# Side-chain substitutions in a minibinder for a STAS/SEC14 domain protein

The target is a STAS/SEC14 domain-containing protein from Betaproteobacteria.

Target sequence: MSDWAQHGEFTLHWQGDVLMANYSGTWNEEAARQLHKKATLLWQMRDGRPWGLLSDGRQWEGGTPEALELWWGFFEDGVRHGLRAATDILPTSFHGLMVRALKERAEQLALYRRSDSIEDGLRWLSAQGFNSD

Starting binder sequence: SRGVARVRARVNGREYRAVFRVDGVEVRVTVDEIPPEDAEEAIRIFLEQLNLTPSQKALVFEVIAKAIERGRREARVYFVLP

Predicted starting complex, target first:
């Protein structure tokens, strides 16, 4: 049950075979639930075709443990629906500490790499077979 | 990046305490037992004493309020703090 307003924002859109995610602000559970709902609508349109994920977290400021766990649920569900390669961009090593456990789990389910920029991330995803044209 | 902040709030003649422990990017909050009728005002007063952004305060408000609703006295959030 989520009676609380969404804290934390995102955008999602396809760029070729890459789902472009942008995260900002401080995230509660509702933000993660809304992300998962919208992502589900977007990946259903692929009818099972494989895809890559670029998560731009440069404006992400943190969140609750529950929001991180629900973000994991989104990721895991994405893998069941064609997600094969994922990369993220984080602004500091402290942000990396916040998501260390998520990274370790993601590596078990998908190809993964931390990227330095959107261009770097898209280049890596292209090398894995996921073009952003 | 470690620290402890101890804050107090007086609401309806009762005093409530909260302790915020920071360890890296984790903020752990422990609060006194607070009846639901005092919760909103007590949390607001706690947060006024902390150096957090409005977005951070909103999130901390939510997690403490949820803890109180669930009969719990602890909550956690992750931030990058200045």
């Amino acid at each position: 049950m989520s009676d609380w307003a969404q804290h934390g924002e995102f955008t999602l859109h396809w760029q070729g075979d890459v789902l472009m995610a942008n995260y900002s602000g401080t995230w509660n559970e509702e933000a993660a639930r809304q992300l998962h709902k919208k992502a589900t609508l977007l990946w259903q349109m692929r009818d099972g075709r494989p895809w890559g994920l670029l998560s731009d977290g440069r404006q992400w400021e943190g969140g609750t443990p529950e929001a991180l766990e629900l973000w994991w649920g989104f990721f895991e569900d994405g893998v069941r629906h064609g997600l094969r390669a994922a990369t993220d961009i984080l602004p500091t090593s402290f942000h990396g500490l916040m998501v260390r456990a998520l990274k370790e789990r993601a590596e078990q389910l998908a190809l993964y790499r931390r990227s330095d920029s959107i261009e770097d991330g898209l280049r890596w995803l292209s090398a894995q077979g996921f073009n952003s044209d | 990046s470690r620290g402890v902040a101890r804050v107090r709030a007086r609401v309806n003649g009762r005093e409530y305490r909260a302790v915020f422990r920071v360890d890296g990017v984790e903020v752990r909050v422990t609060v006194d037992e607070i009846p639901p009728e005092d919760a909103e005002e007590a949390i607001r007063i706690f947060l006024e004493q902390l150096n957090l952004t409005p977005s951070q305060k909103a999130l901390v408000f939510e997690v403490i309020a949820k803890a109180i609703e669930r009969g719990r006295r602890e909550a956690r959030v992750y931030f990058v703090l200045p």

All structures and effects on binding described here are computational predictions, with no experimental measurements behind them.

Trial 1. The starting binder is the first template, and A65S adds a hydroxyl to an alanine in its second helix that rests against the target's Trp4. The variant ranks about the same, so the template stays. Serine still meets Trp4, and is probably close enough to alanine in size to make little difference.

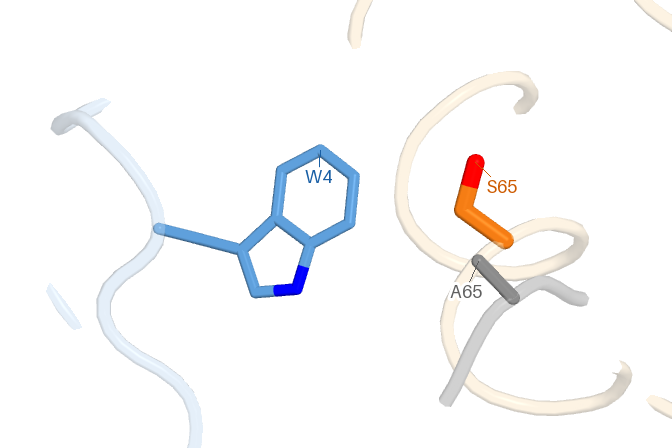
A65S beside target Trp4, with the old side chain in gray, the new one in orange and the target in blue. These views use one predicted model apiece and draw its polar contacts as dashes; the text follows the consensus of the predictions, so the two can differ.

Trial 2. V25E+L59K+F79I changes a loop valine touching target Phe94 and Met98, a second-helix leucine touching target Asn28, Gly63 and Thr64, and a loop phenylalanine touching target Thr26. The combination scores far below the template and is dropped. The binder can no longer be placed reliably on the target. Burying a charged lysine in the leucine's place is a plausible cause, but this trial cannot separate the three substitutions.

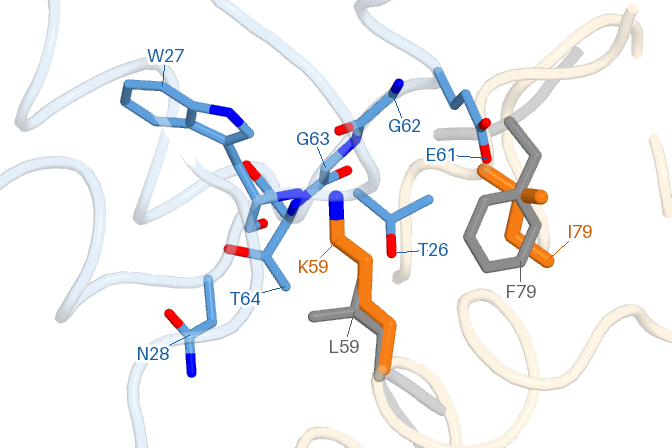
L59K and F79I, overlaid on the template's pose, near target Thr26 to Asn28 and Glu61 to Thr64.

Trial 3. F79L replaces the binder's loop phenylalanine, which leans on target Thr26. The modelled interface improves greatly, and this variant becomes the template. Leucine only grazes target Glu61 and Gly62, but hydrogen bonds appear from binder Thr53 to target Glu61 and from binder Ser55 to the backbone of target Thr26. Some contact with target His95 and Met98 is lost. Removing the bulky ring may let neighbouring polar groups settle closer to the target.

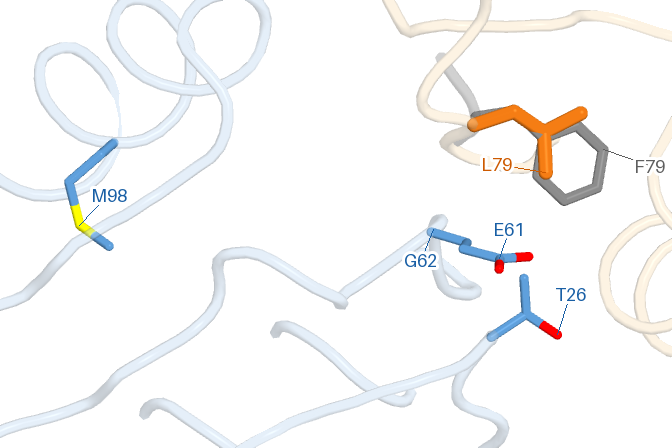
F79L with target Thr26, Glu61, Gly62 and Met98.

Trial 4. L59N puts an amide in place of the helix leucine that spans two target loops, touching Thr26, Trp27 and Asn28 in one and Gly63 and Thr64 in the other. It ranks far worse, and leucine stays. No dependable bound arrangement emerges. Asparagine is similar in size, so the likely problem is polarity: an amide is costly to strip of water unless it finds hydrogen-bond partners.

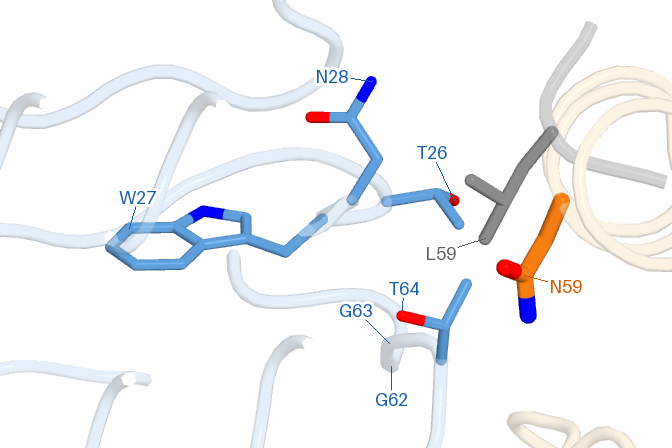
L59N among target Thr26 to Asn28 and Gly62 to Thr64.

Trial 5. E69R reverses the charge of a second-helix glutamate that hydrogen-bonds to target Ser2. The substitution is predicted to strengthen binding and is carried forward. Arginine itself finds no lasting partner. Elsewhere, binder Gln56 gains contact with target Thr26 and Glu61, and binder Leu59 reaches target His7, while binder Phe61 and Ala65 ease away from target Trp4. The helix may shift a little, though the arginine's own contacts do not explain the gain.

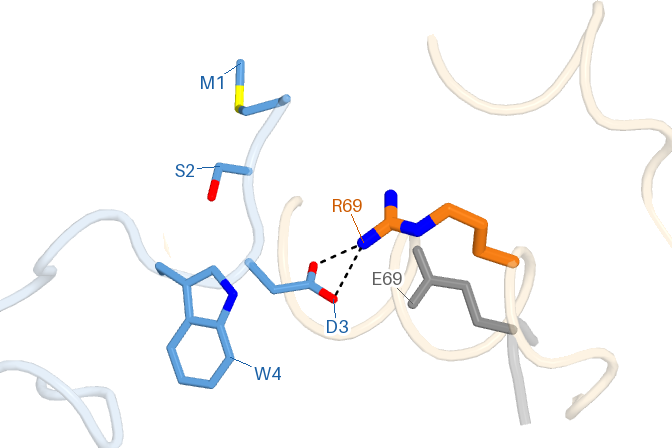
E69R beside target Met1, Ser2, Asp3 and Trp4.

Trial 6. A58D+L59N+K66Y alters three second-helix residues: an alanine that brushes target His7, the leucine spanning the target loops, and a lysine salt-bridged to target Glu29. The variant scores far below the template and is set aside. Its position on the target is too uncertain to assign contacts. L59N did similar damage alone and could account for this, so little can be said about the other two.

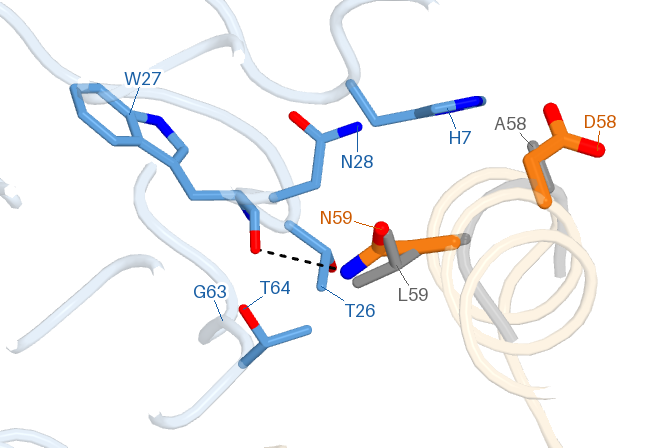
L59N and A58D with target His7, Thr26 to Asn28, Gly63 and Thr64.

Trial 7. Y78G removes the side chain of a tyrosine in the binder's fourth strand, which lies against target Pro65 and Leu68 and shares a backbone hydrogen bond with target Gly63. Predicted binding weakens sharply, and the template is kept. The variant has no convincing placement on the target. Glycine gives up the ring's nonpolar surface, and its flexibility may also loosen the strand that presents the hydrogen bond.

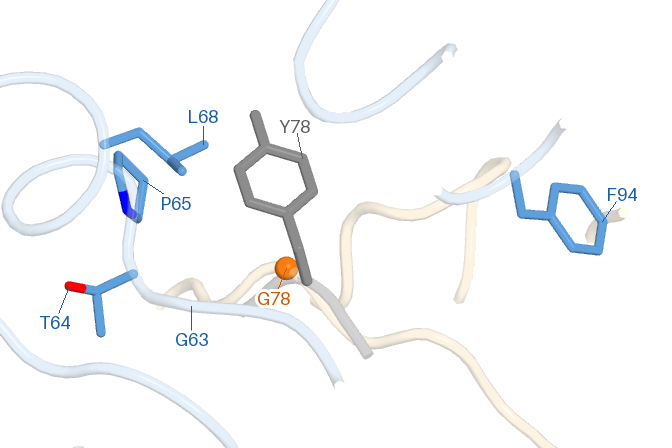
Y78G with target Gly63, Thr64, Pro65, Leu68 and Phe94.

Trial 8. V25D+R69E+Y78F changes the loop valine, now only skimming target Phe94, returns the unpartnered arginine to glutamate, and takes the hydroxyl off the tyrosine beside target Pro65 and Leu68. The set ranks better and becomes the template. Binder Asp25 meets target Phe94 and Met98 and hydrogen-bonds to the backbone of His95. Binder Phe78 keeps the tyrosine's contacts and adds target Met98, while binder Glu69 just reaches target Trp4. Hydrogen bonds also form from binder Ser55 to target Glu61 and from the backbone of binder Leu81 to target Ser93. A closer fit along target Ser93 to Met98 may be the reason, but no single substitution can take the credit.

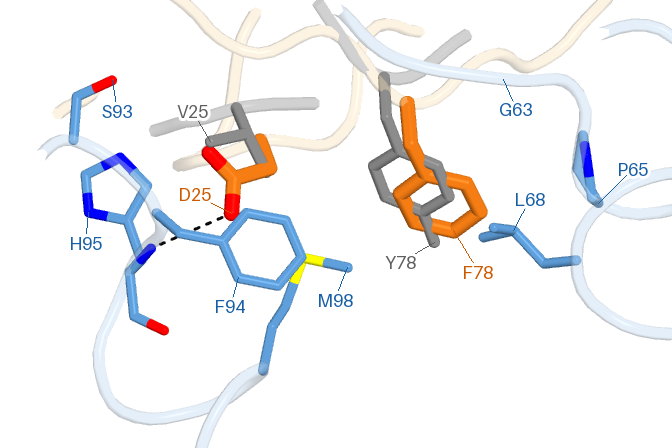
Y78F and V25D with target Gly63, Pro65, Leu68, Ser93 to His95 and Met98.

Trial 9. L79F restores phenylalanine where the loop leucine lightly touches target Thr26, Glu61 and Gly62. The modelled interface deteriorates badly, so leucine is retained. The ring again presses on Thr26, while binder Thr53 and Ser55 lose contacts with target Glu61, and binder Gln56 loses its backbone bond to target Thr26. A regained salt bridge between binder Lys66 and target Glu29 does not compensate. As trial 3 suggested, the ring seems to obstruct the nearby polar network.

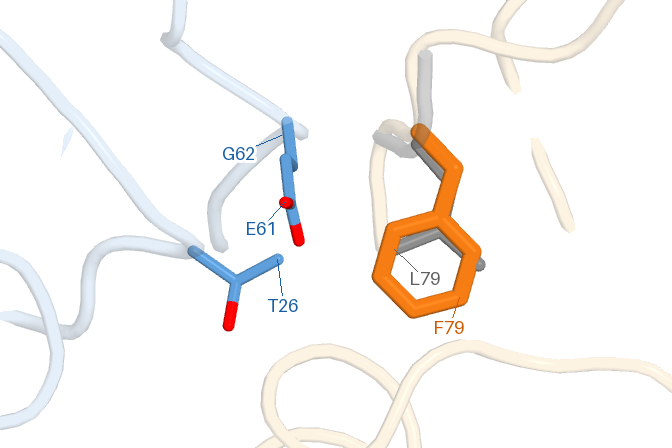
L79F beside target Thr26, Glu61 and Gly62.

Trial 10. D25E lengthens the loop aspartate that touches target Phe94 and Met98 and bonds to the backbone of His95. Predicted binding is essentially unchanged, and aspartate stays. Glutamate preserves those interactions and also rests against His95, so either acid appears to fit. Although the template differs, this makes glutamate here a less likely culprit in trial 2.

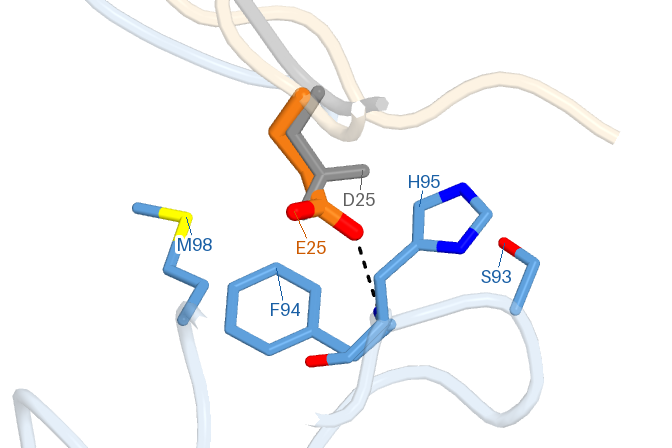
D25E with target Ser93, Phe94, His95 and Met98.

Trial 11. V80K places a charge at a loop valine that nestles among target Trp60, Glu61, Pro91 and Phe94 and pairs its backbone with that of Glu61. The variant ranks far worse and is discarded. Lysine keeps the backbone bond and still touches Glu61 and Phe94, but loses Trp60 and Pro91. Binder Thr53 and Ser55 also lose their hydrogen bonds to target Glu61. Despite the nearby acid, this largely nonpolar site appears to suit a compact hydrophobic residue.

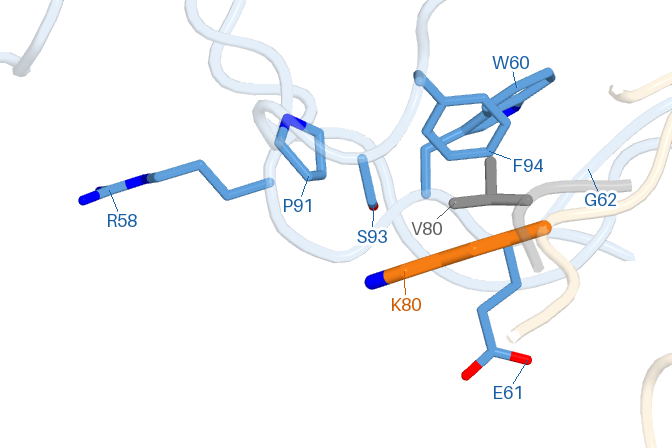
V80K with target Arg58, Trp60, Glu61, Pro91 and Phe94.

Trial 12. F78D swaps in a short acid for the strand's aromatic ring, which covers target Pro65, Leu68 and Met98. It scores below the template and is not kept. The backbone bond to target Gly63 and the contact with Met98 survive, but those with Pro65 and Leu68 do not. Together with the glycine result, this suggests that the ring's nonpolar surface matters in addition to the backbone pairing.

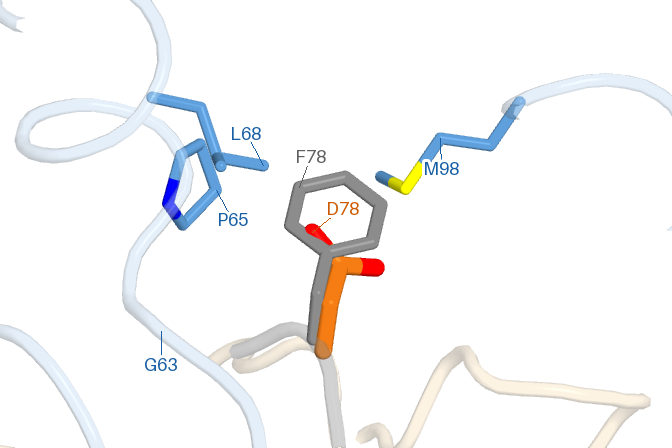
F78D with target Gly63, Pro65, Leu68 and Met98.

Trial 13. S55Q enlarges a second-helix serine that hydrogen-bonds to target Glu61 and to both the side chain and backbone of target Thr26. It is predicted to weaken binding greatly, and serine remains. Glutamine still bonds to Thr26 but not to Glu61. Binder Gln56 loses its backbone bond to target Thr26, and binder Leu59 parts from target His7 and Trp27. The longer side chain probably wedges open a closely fitted region.

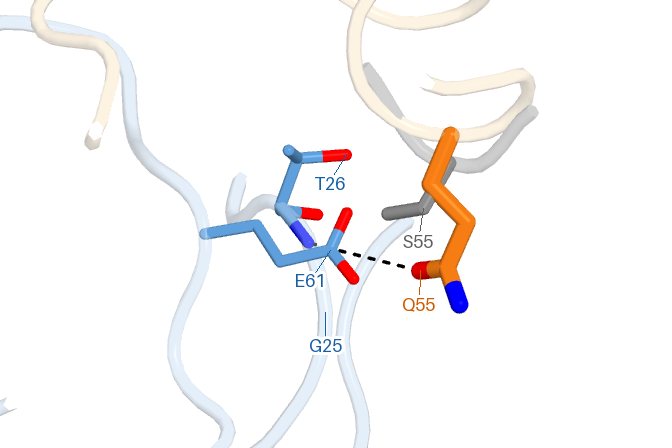
S55Q beside target Gly25, Thr26 and Glu61.

Trial 14. A58N introduces an amide at the helix alanine that brushes target His7. The variant ranks level with the template, which stays in place. Asparagine makes the same faint contact, while binder Asp25 gains a hydrogen bond to target His95 and binder Ser55 loses its bond to target Glu61. This position seems to lie at the rim, with room for a modest polar group.

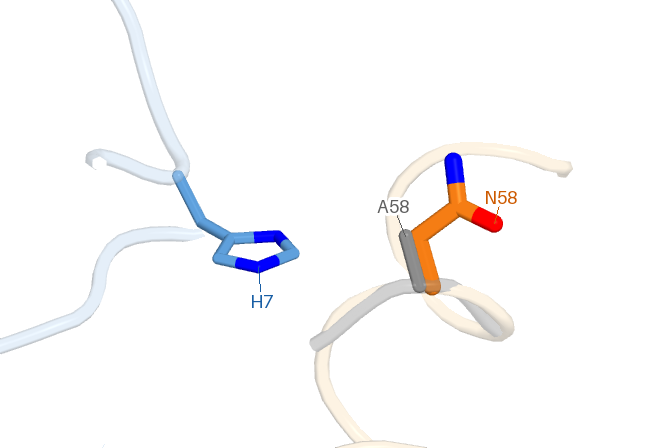
A58N beside target His7.

Trial 15. A65Y puts a large ring on the helix alanine, now in only slight contact with target Trp4. The result ranks worse, so alanine is kept. Tyrosine sits more fully against Trp4, but binder Ser55 and Gln56 lose contacts with target Glu61, and a backbone bond to target Thr26 passes from Gln56 to Ser55. Since serine was tolerated here, the added bulk may be nudging the helix out of place.

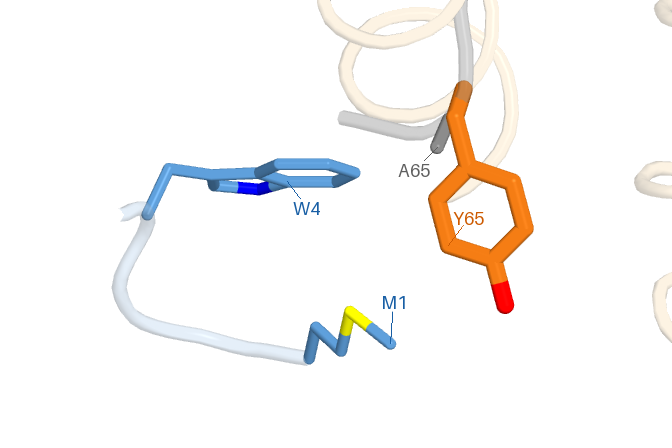
A65Y with target Met1 and Trp4.

Trial 16. E62V+A65E+R76S replaces a helix glutamate that touches target Trp4 and hydrogen-bonds to target His7 and Asn28, the alanine near Trp4, and a fourth-strand arginine lying on target Pro65. The modelled interface deteriorates, and the template stands. Valine keeps the Trp4 contact but cannot make the hydrogen bonds, the new glutamate has no stable partner, and serine hardly reaches Pro65. Any of these could contribute.

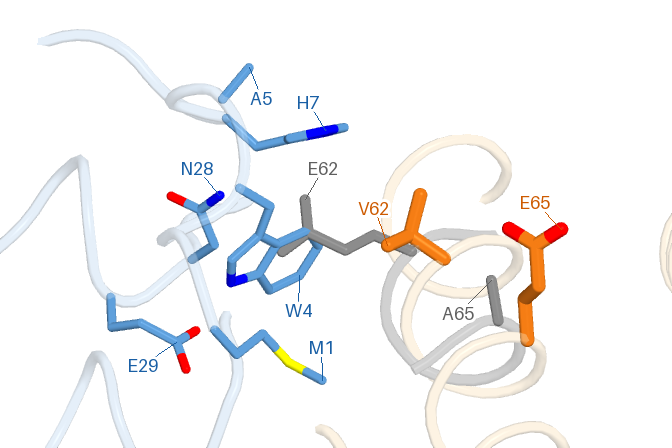
E62V and A65E with target Trp4, Ala5, His7, Asn28 and Glu29.

The best design overall is the template from trial 8, which differs from the start by V25D+Y78F+F79L. It ranks far better than the starting binder, and its interface is predicted with confidence.

Final binder sequence: SRGVARVRARVNGREYRAVFRVDGDEVRVTVDEIPPEDAEEAIRIFLEQLNLTPSQKALVFEVIAKAIERGRREARVFLVLP

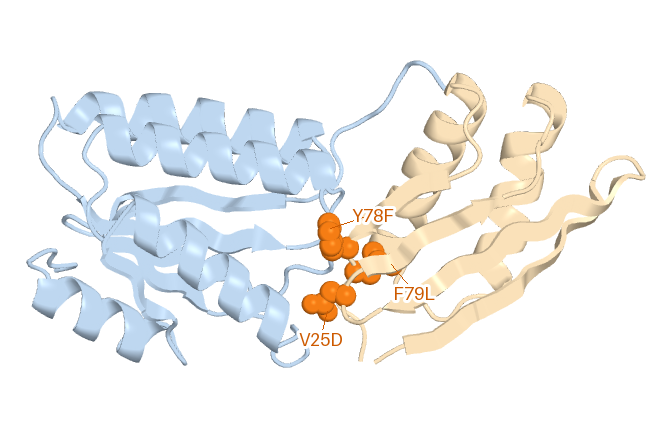
The final complex, with the target in pale blue, the binder in pale orange and the side chains that differ from the start as orange spheres.

Against this target, the predictions favor hydrophobic anchors at binder positions 59, 78 and 80. Leucine at 59 bridges the target loops around Trp27 and Gly63. An aromatic ring at 78 covers target Pro65, Leu68 and Met98, and a compact valine at 80 fits among target Trp60, Pro91 and Phe94. The backbones at 78 and 80 also pair with target Gly63 and Glu61, respectively. Asparagine at 59, glycine or aspartate at 78, and lysine at 80 are all disfavored.

The predictions also favor a close polar network joining binder Thr53, Ser55 and Gln56 to target Thr26 and Glu61. It fares best with a small serine at 55 and with leucine rather than phenylalanine at 79. Further out, either acid at binder position 25 reaches the backbone of target His95, and binder Glu62 bonds to target His7 and Asn28, though the benefit of an acid at either position is not isolated. Binder position 58 accepts alanine or asparagine, while 65 does best kept small. Extra bulk at 55, 65 or 79 is best avoided, since it appears to cost more in neighbouring contacts than it adds.